# Editing a minibinder against an ArsR/SmtB family transcription factor

The target was a bacterial ArsR/SmtB family transcription factor.

Target sequence: MRQPESVLQVGGDTDIAMIGSLVADPGRCRILLALKDGRALPAGRLATEAGVSPATASSHLGKLTEAGLLAVEARGRHRYYRLAAPAVARLIEALQQLAPTLPIGSLRQER

Starting binder sequence: DLKKKYRKVFKKELKEFEKEAKKNPKKKRATKTIPIPELKDEENPDYTYFYTVEKYIDPKTGKPYYTESLWYIEPEV

Folding the sequences together gives this model.
């Protein structure tokens, strides 16, 4: 279900901060990266790809879908998640271009 | 890149979708997903590709906004 973004009726800066807070979570970021190149995956695979528990993955997928960053595609008995639009992929790509400057002992050294 | 290889097919589908969507300008959302069985990635020949076009209204401008997505699923294990 798409969120009623029109109800917010606030400036674009507030909406940007909401999206920013969603992508700041390392697990959600890994989910978005797993889907970046048009790959559509079920929730169980996304939990594995993101390195999080199934319960955590379900929570992340719900938040990302409610915010309009993911779409769900029903194919047979399976539900696949994909990025909702090319703009989401471009957002993730831009973030990746910035990430290599992080200091040692930061996110990229996380286990 | 696969999107470049099938650019003419996708451009035609988007153009037809936009033309059809313009016949009903009051409809604020529309979507069409097309499987593309002829699209093959030589490195991953078992992937199944889909092309989705959507119309929705940009909440900031109130104008129609069209998107296209090429996406795929991996073969079932």
């Amino acid at each position: 279900m798409r969120q009623p973004e029109s109800v917010l009726q606030v400036g674009g800066d507030t909406d940007i901060a909401m999206i920013g807070s969603l992508v700041a979570d390392p697990g959600r970021c890994r989910i978005l990266l797993a889907l970046k190149d048009g790959r559509a995956l079920p929730a169980g695979r996304l939990a594995t790809e993101a390195g999080v528990s199934p319960a955590t993955a379900s929570s992340h997928l719900g938040k990302l879908t409610e915010a309009g960053l993911l779409a769900v595609e029903a194919r047979g008995r399976h539900r696949y998640y994909r990025l909702a639009a090319p703009a989401v992929a471009r957002l993730i790509e831009a973030l990746q271009q910035l990430a290599p400057t992080l200091p040692i002992g930061s996110l990229r050294q996380e286990r | 890149d696969l999107k470049k290889k099938y650019r003419k097919v996708f451009k035609k589908e988007l153009k037809e979708f936009e033309k059809e969507a313009k016949k009903n300008p009051k409809k604020k959302r529309a979507t069409k997903t097309i499987p593309i069985p002829e699209l093959k990635d030589e490195e991953n020949p078992d992937y199944t590709y889909f092309y989705t076009v959507e119309k929705y209204i940009d909440p900031k401008t109130g104008k129609p906004y069209y998107t296209e997505s090429l996406w795929y699923i991996e073969p079932e294990v």

All structures and effects on binding came from computational prediction rather than measurement.

1. The first design changed binder Thr33 to Arg, Trp71 to Glu and Tyr72 to Trp. Thr33 had grazed target Glu73, Trp71 had rested against target Gly38, Ala40, Glu73 and Arg82, and Tyr72 had made backbone hydrogen bonds to target Gly38 and Ala40. The result was a far poorer predicted binder, so the starting design remained the parent sequence. No reliable binding arrangement emerged, perhaps because glutamate could not replace tryptophan's broad ring.

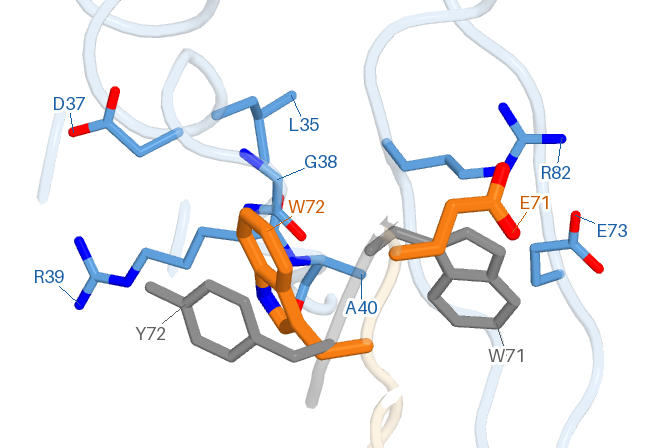
Tyr72 to Trp and Trp71 to Glu near target Gly38, Ala40 and Arg82, with old side chains gray, new ones orange and target residues blue. Here and below, any dashes link polar atoms that lie close in one sampled model; the discussion ignores those that don't recur across predictions.

2. Thr33 to Asn, Leu70 to Lys and Tyr72 to Ile altered two residues that brushed target Glu73 and Gly38, respectively, and a ring lying against target Gly38 and Arg39. This design scored far below the parent sequence. It could not be placed with confidence, and losing the ring was one possible cause.

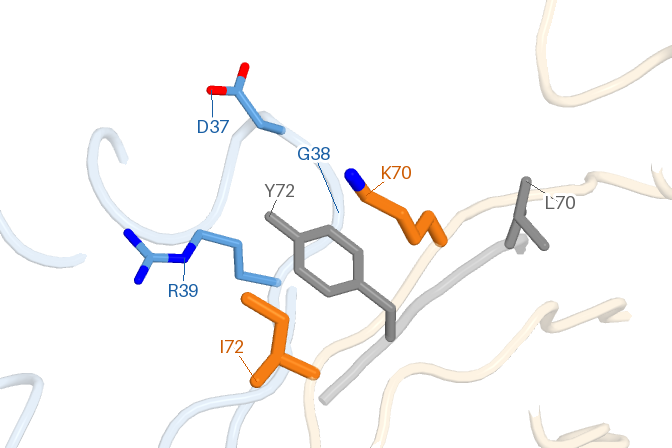
Tyr72 to Ile and Leu70 to Lys beside target Asp37, Gly38 and Arg39.

3. Glu54, which formed a salt bridge with target Arg82, was changed to Asp, and Thr67, which skimmed target Pro86, to Val. The design was predicted to bind more tightly and became the parent sequence. Asp54 only grazed target Arg82 and Ala84, while Val67 settled against target Ala85. Exchanging a hydroxyl for a methyl plausibly suited that nonpolar patch, though neither edit was tested alone.

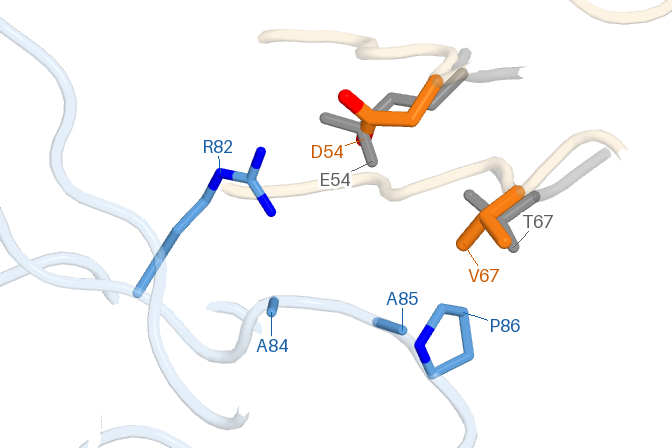
Glu54 to Asp and Thr67 to Val with target Arg82, Ala84, Ala85 and Pro86.

4. Next came Phe50 to Tyr, Asp54 to Leu and Glu76 to Thr. Phe50 had leaned on target Arg75, Asp54 had grazed target Arg82 and Ala84, and Glu76 had brushed target His78 and Tyr80. Predicted binding was much weaker. There was no dependable pose, possibly because two negative charges had been withdrawn from an arginine-rich site.

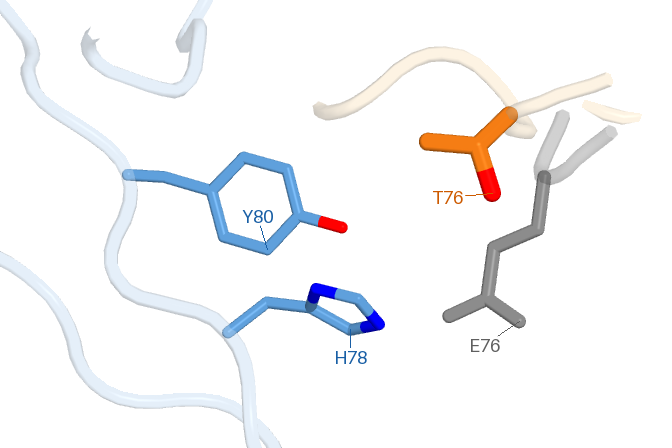
Glu76 to Thr near target His78 and Tyr80.

5. Lys3 to Leu, Lys4 to Glu and Val53 to Ile changed residues in the first helix and second strand that lacked lasting target contacts. Together they were predicted to be beneficial and were carried forward. Leu3 lightly met target Pro86. Elsewhere, binder Tyr56 hydrogen-bonded to the backbone of target Ala84, binder Lys60 reached target Thr14, and binder Arg29 approached the like-charged target Arg82. The benefit may therefore have been partly indirect.

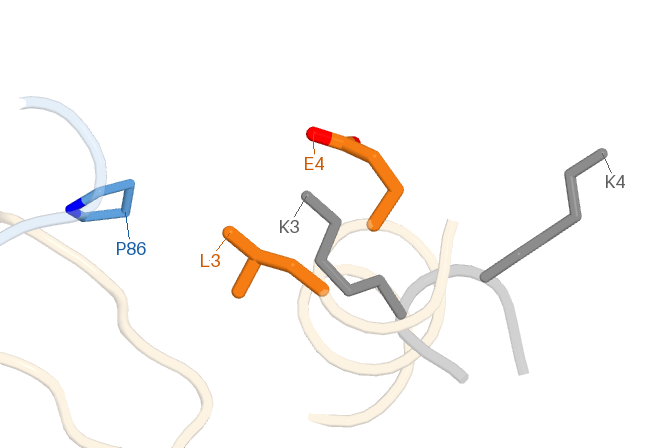
Lys3 to Leu and Lys4 to Glu with target Pro86.

6. Glu68 to Gln, at the fringe of target Pro86, was paired with Trp71 to Arg, where the ring covered target Gly38, Ala40, Glu73 and Arg82. The pair was predicted to be strongly deleterious. No credible complex formed; arginine probably sacrificed packing and may have repelled target Arg82.

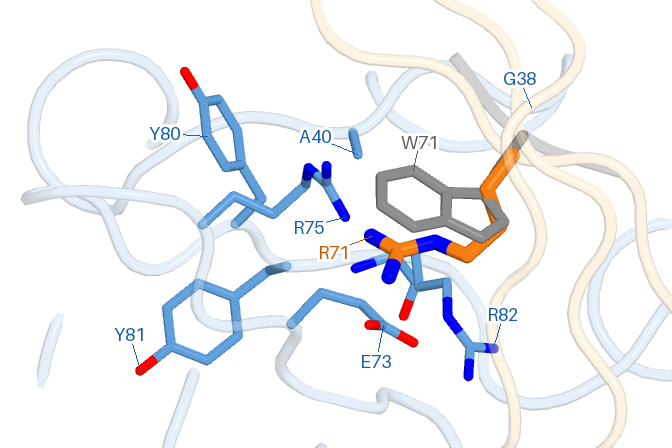
Trp71 to Arg among target Ala40, Glu73, Arg75 and Arg82.

7. Phe50 to Gly, Leu70 to Tyr and Tyr72 to Trp affected, in turn, packing against target Arg75, a faint contact with target Gly38, and the pairing with the target's Gly38–Ala40 loop. The design scored far below the parent sequence. Its placement was uncertain, but removing one ring while crowding that loop could have been responsible.

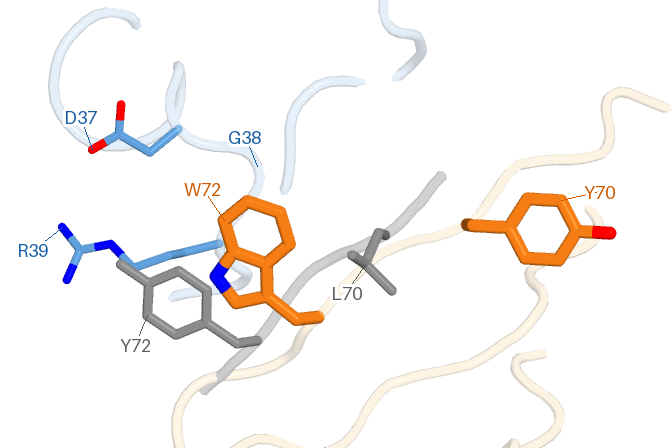
Tyr72 to Trp and Leu70 to Tyr beside target Asp37, Gly38 and Arg39.

8. This design combined Phe50 to Tyr, Glu68 to Arg and Glu74 to Asp. Phe50 had contacted target Arg75, Glu68 had skimmed target Pro86, and Glu74 had formed salt bridges with target Arg39 and Arg45. It was a much poorer predicted binder. The binder shifted, Tyr50 hydrogen-bonded to target Glu73, and binder Thr33 lost its bond to that residue. Asp74 kept a salt bridge only to target Arg45, perhaps being too short to serve both arginines.

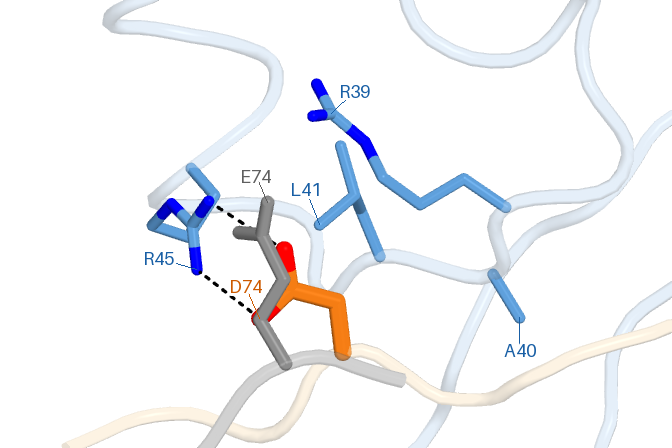
Glu74 to Asp with target Arg39, Ala40, Leu41 and Arg45.

9. Arg29 to Gln, Tyr72 to Arg and Ile73 to Tyr replaced residues next to target Arg82, the Gly38–Ala40 loop and Tyr80, respectively. The design was predicted to bind more weakly. In an altered pose, Gln29 had no steady partner and Tyr73 spread across target Ala40, Arg75 and Tyr80. Binder Arg72 preserved the backbone bonds but put positive charge beside target Arg39, a likely penalty.

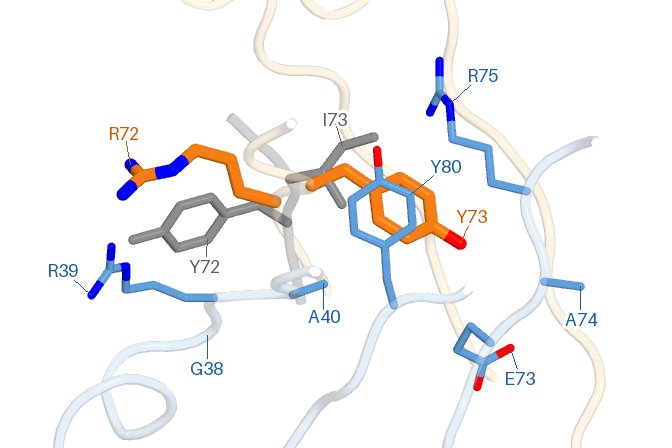
Tyr72 to Arg and Ile73 to Tyr near target Arg39, Ala40, Arg75 and Tyr80.

10. Of the residues changed by Arg7 to Lys, Thr52 to Ser and Pro59 to Lys, only Thr52 had consistently touched the target, at Arg82. This design scored above the parent sequence and replaced it. Ser52 hydrogen-bonded to target Glu73, Lys59 grazed target Glu66, and Lys7 stayed clear. The smaller serine may have positioned its hydroxyl more easily, although its contribution was not isolated.

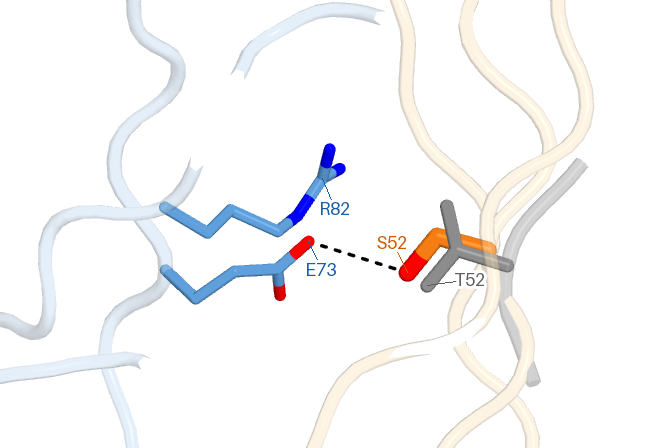
Thr52 to Ser with target Glu73 and Arg82.

11. Lys11 to Glu, Asp54 to Glu and Glu68 to Ala followed. Lys11 had no regular partner, Asp54 by now formed a salt bridge with target Arg82 close to target Glu73, and Glu68 brushed target Pro86. The combination was predicted to be highly deleterious. Glu54 retained the bridge, while binder Glu74 lost its packing against target Arg39. Such modest changes did not explain so large a drop.

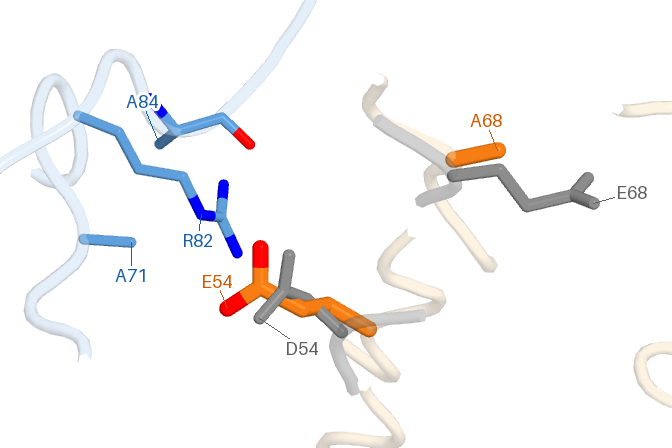
Asp54 to Glu and Glu68 to Ala with target Ala71, Arg82 and Ala84.

12. Val67 to Phe changed the residue resting on target Ala85, and Glu74 to Ile the one bridging target Arg39 and Arg45. A poorer predicted binder resulted. The pose moved, and Phe67 reached target Val7 as well as Ala85. Ile74 still lay against target Arg39, but losing the salt bridges probably outweighed any added packing.

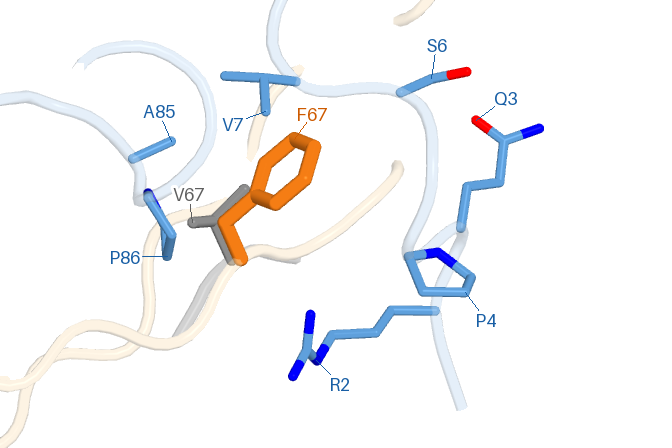
Val67 to Phe near target Val7, Ala85 and Pro86.

13. Thr31 to Tyr accompanied Trp71 to Tyr. Thr31 had lightly touched target Glu73 and Arg82, and Trp71 had covered both along with target Ala40. The design was predicted to bind far more weakly. Tyr31 pressed against target Glu73 and Tyr71 hydrogen-bonded to it, while binder Ser52 switched from that glutamate to target Arg82. The smaller ring at position 71 or the rearranged bonds may have been responsible.

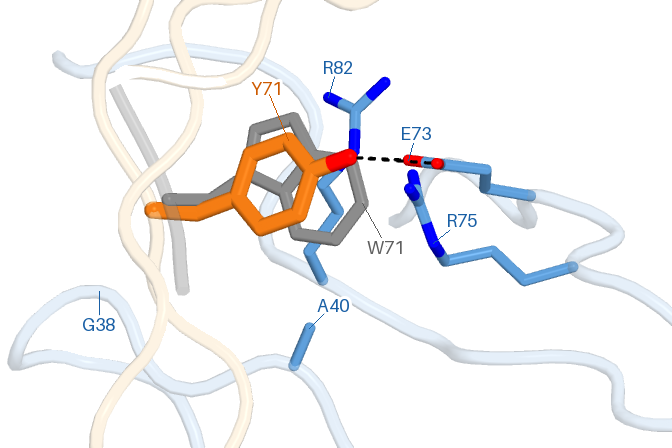
Trp71 to Tyr among target Ala40, Glu73 and Arg82.

14. Leu3 to Arg and Val67 to Ile replaced side chains resting on target Pro86 and Ala85, respectively. The design scored below the parent sequence. Both contacts persisted, leaving the cause unclear, though this nonpolar patch may have disfavored added charge or bulk.

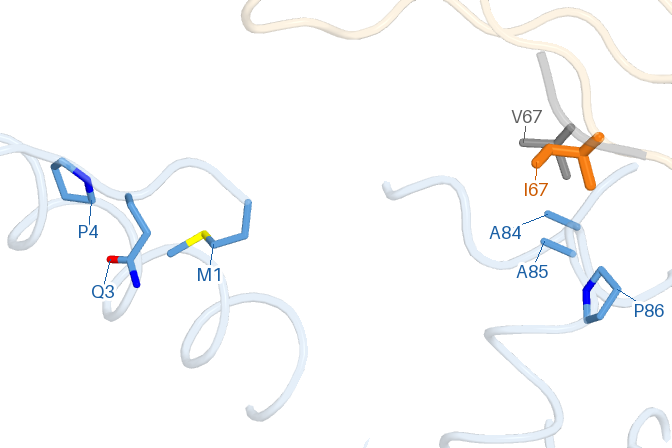
Val67 to Ile beside target Ala84, Ala85 and Pro86.

15. Ser52 to Thr, Asp54 to Glu and Tyr72 to Trp altered the respective partners of target Glu73, Arg82 and the Gly38–Ala40 loop. Predicted binding weakened sharply. Glu54 and Trp72 kept the main contacts, and Trp72 added a bond to the backbone of target Asp37. However, binder positions 33 and 52 lost their hydrogen bonds to target Glu73, as did binder Tyr56 to target Ala84, which plausibly cost more.

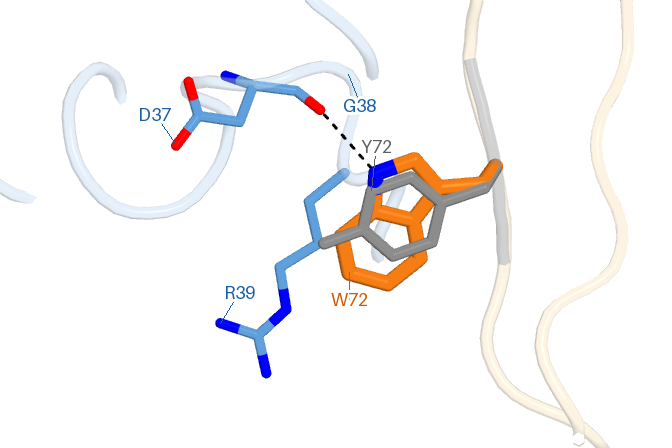
Tyr72 to Trp with target Asp37, Gly38 and Arg39.

16. Thr33, hydrogen-bonded to target Glu73, was changed to Leu, and Asp54, paired with target Arg82, to Gly. This was a far poorer predicted binder. It found no well-defined position on the target. Neither new side chain could supply those polar interactions, and glycine may also have loosened the strand.

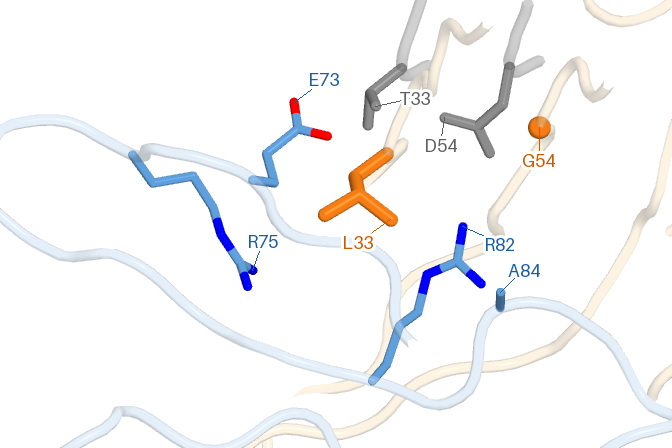
Thr33 to Leu and Asp54 to Gly near target Glu73 and Arg82.

17. Lys60 to Met and Val67 to Trp changed a loop residue skimming target Gln9 and a strand residue against target Ala85. The design scored far below the parent sequence. Met60 kept the faint contact, while Trp67 extended over target Ala85, Pro86 and Ala87. As with phenylalanine and isoleucine, extra bulk here may have been a poor fit.

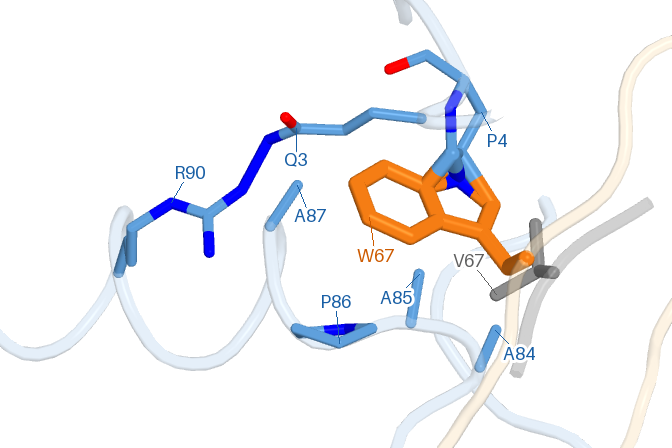
Val67 to Trp with target Ala85, Pro86 and Ala87.

18. Phe50 to Tyr, Tyr66 to Phe and Trp71 to Glu were made together. Phe50 had lain against target Arg75 and Trp71 against target Ala40, Glu73 and Arg82, while Tyr66 had no lasting contact. The edits were predicted to be severely deleterious. As in design 1, no trustworthy pose emerged, perhaps because an acid replaced a large ring beside target Glu73.

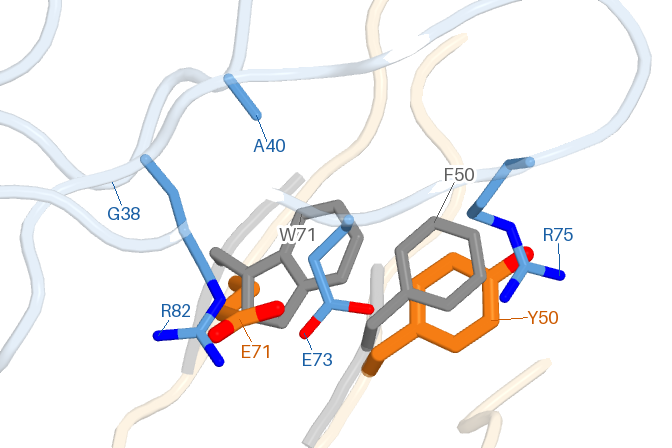
Trp71 to Glu and Phe50 to Tyr near target Ala40, Glu73, Arg75 and Arg82.

Design 10 was the best overall, a far better predicted binder than the start, with a confidently modelled interface. It carried Lys3 to Leu, Lys4 to Glu, Arg7 to Lys, Thr52 to Ser, Val53 to Ile, Glu54 to Asp, Pro59 to Lys and Thr67 to Val.

Its sequence: DLLEKYKKVFKKELKEFEKEAKKNPKKKRATKTIPIPELKDEENPDYTYFYSIDKYIDKKTGKPYYVESLWYIEPEV

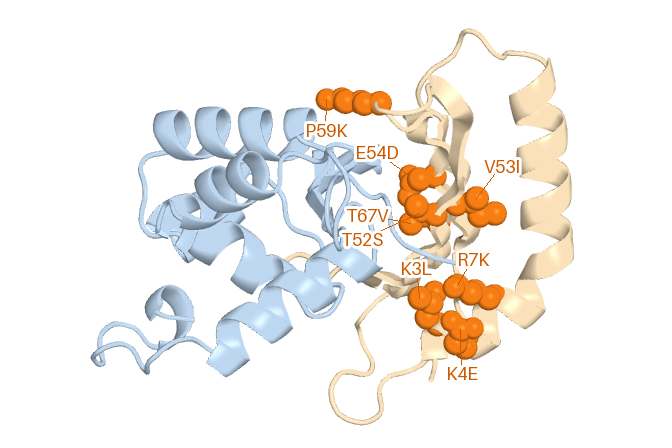
The whole final complex, with the target pale blue, the binder pale orange and side chains that differ from the start as orange spheres.

The predictions favored a binder strand paired through its backbone with the target's Gly38–Ala40 loop, with Tyr72 against that loop and the large Trp71 ring across target Ala40, Glu73 and Arg82. Around this core, they favored aromatic Phe50 on target Arg75, nonpolar Ile73 on target Tyr80, and the long acidic Glu74 reaching target Arg39 and Arg45. Short polar side chains suited the neighboring strands, with Thr33 and Ser52 bonding to target Glu73 and Asp54 to target Arg82. At the target's Ala84–Pro86 patch, the preferred binder offered a hydrogen bond from Tyr56 and modest nonpolar packing from Val67 and Leu3.

Because edits always came in groups, these individual preferences remained inferences. On that basis, the predictions argued against replacing the binder's rings at positions 50, 71 and 72, enlarging Val67, removing the acids at 54 and 74, or adding positive charge beside the target's arginines.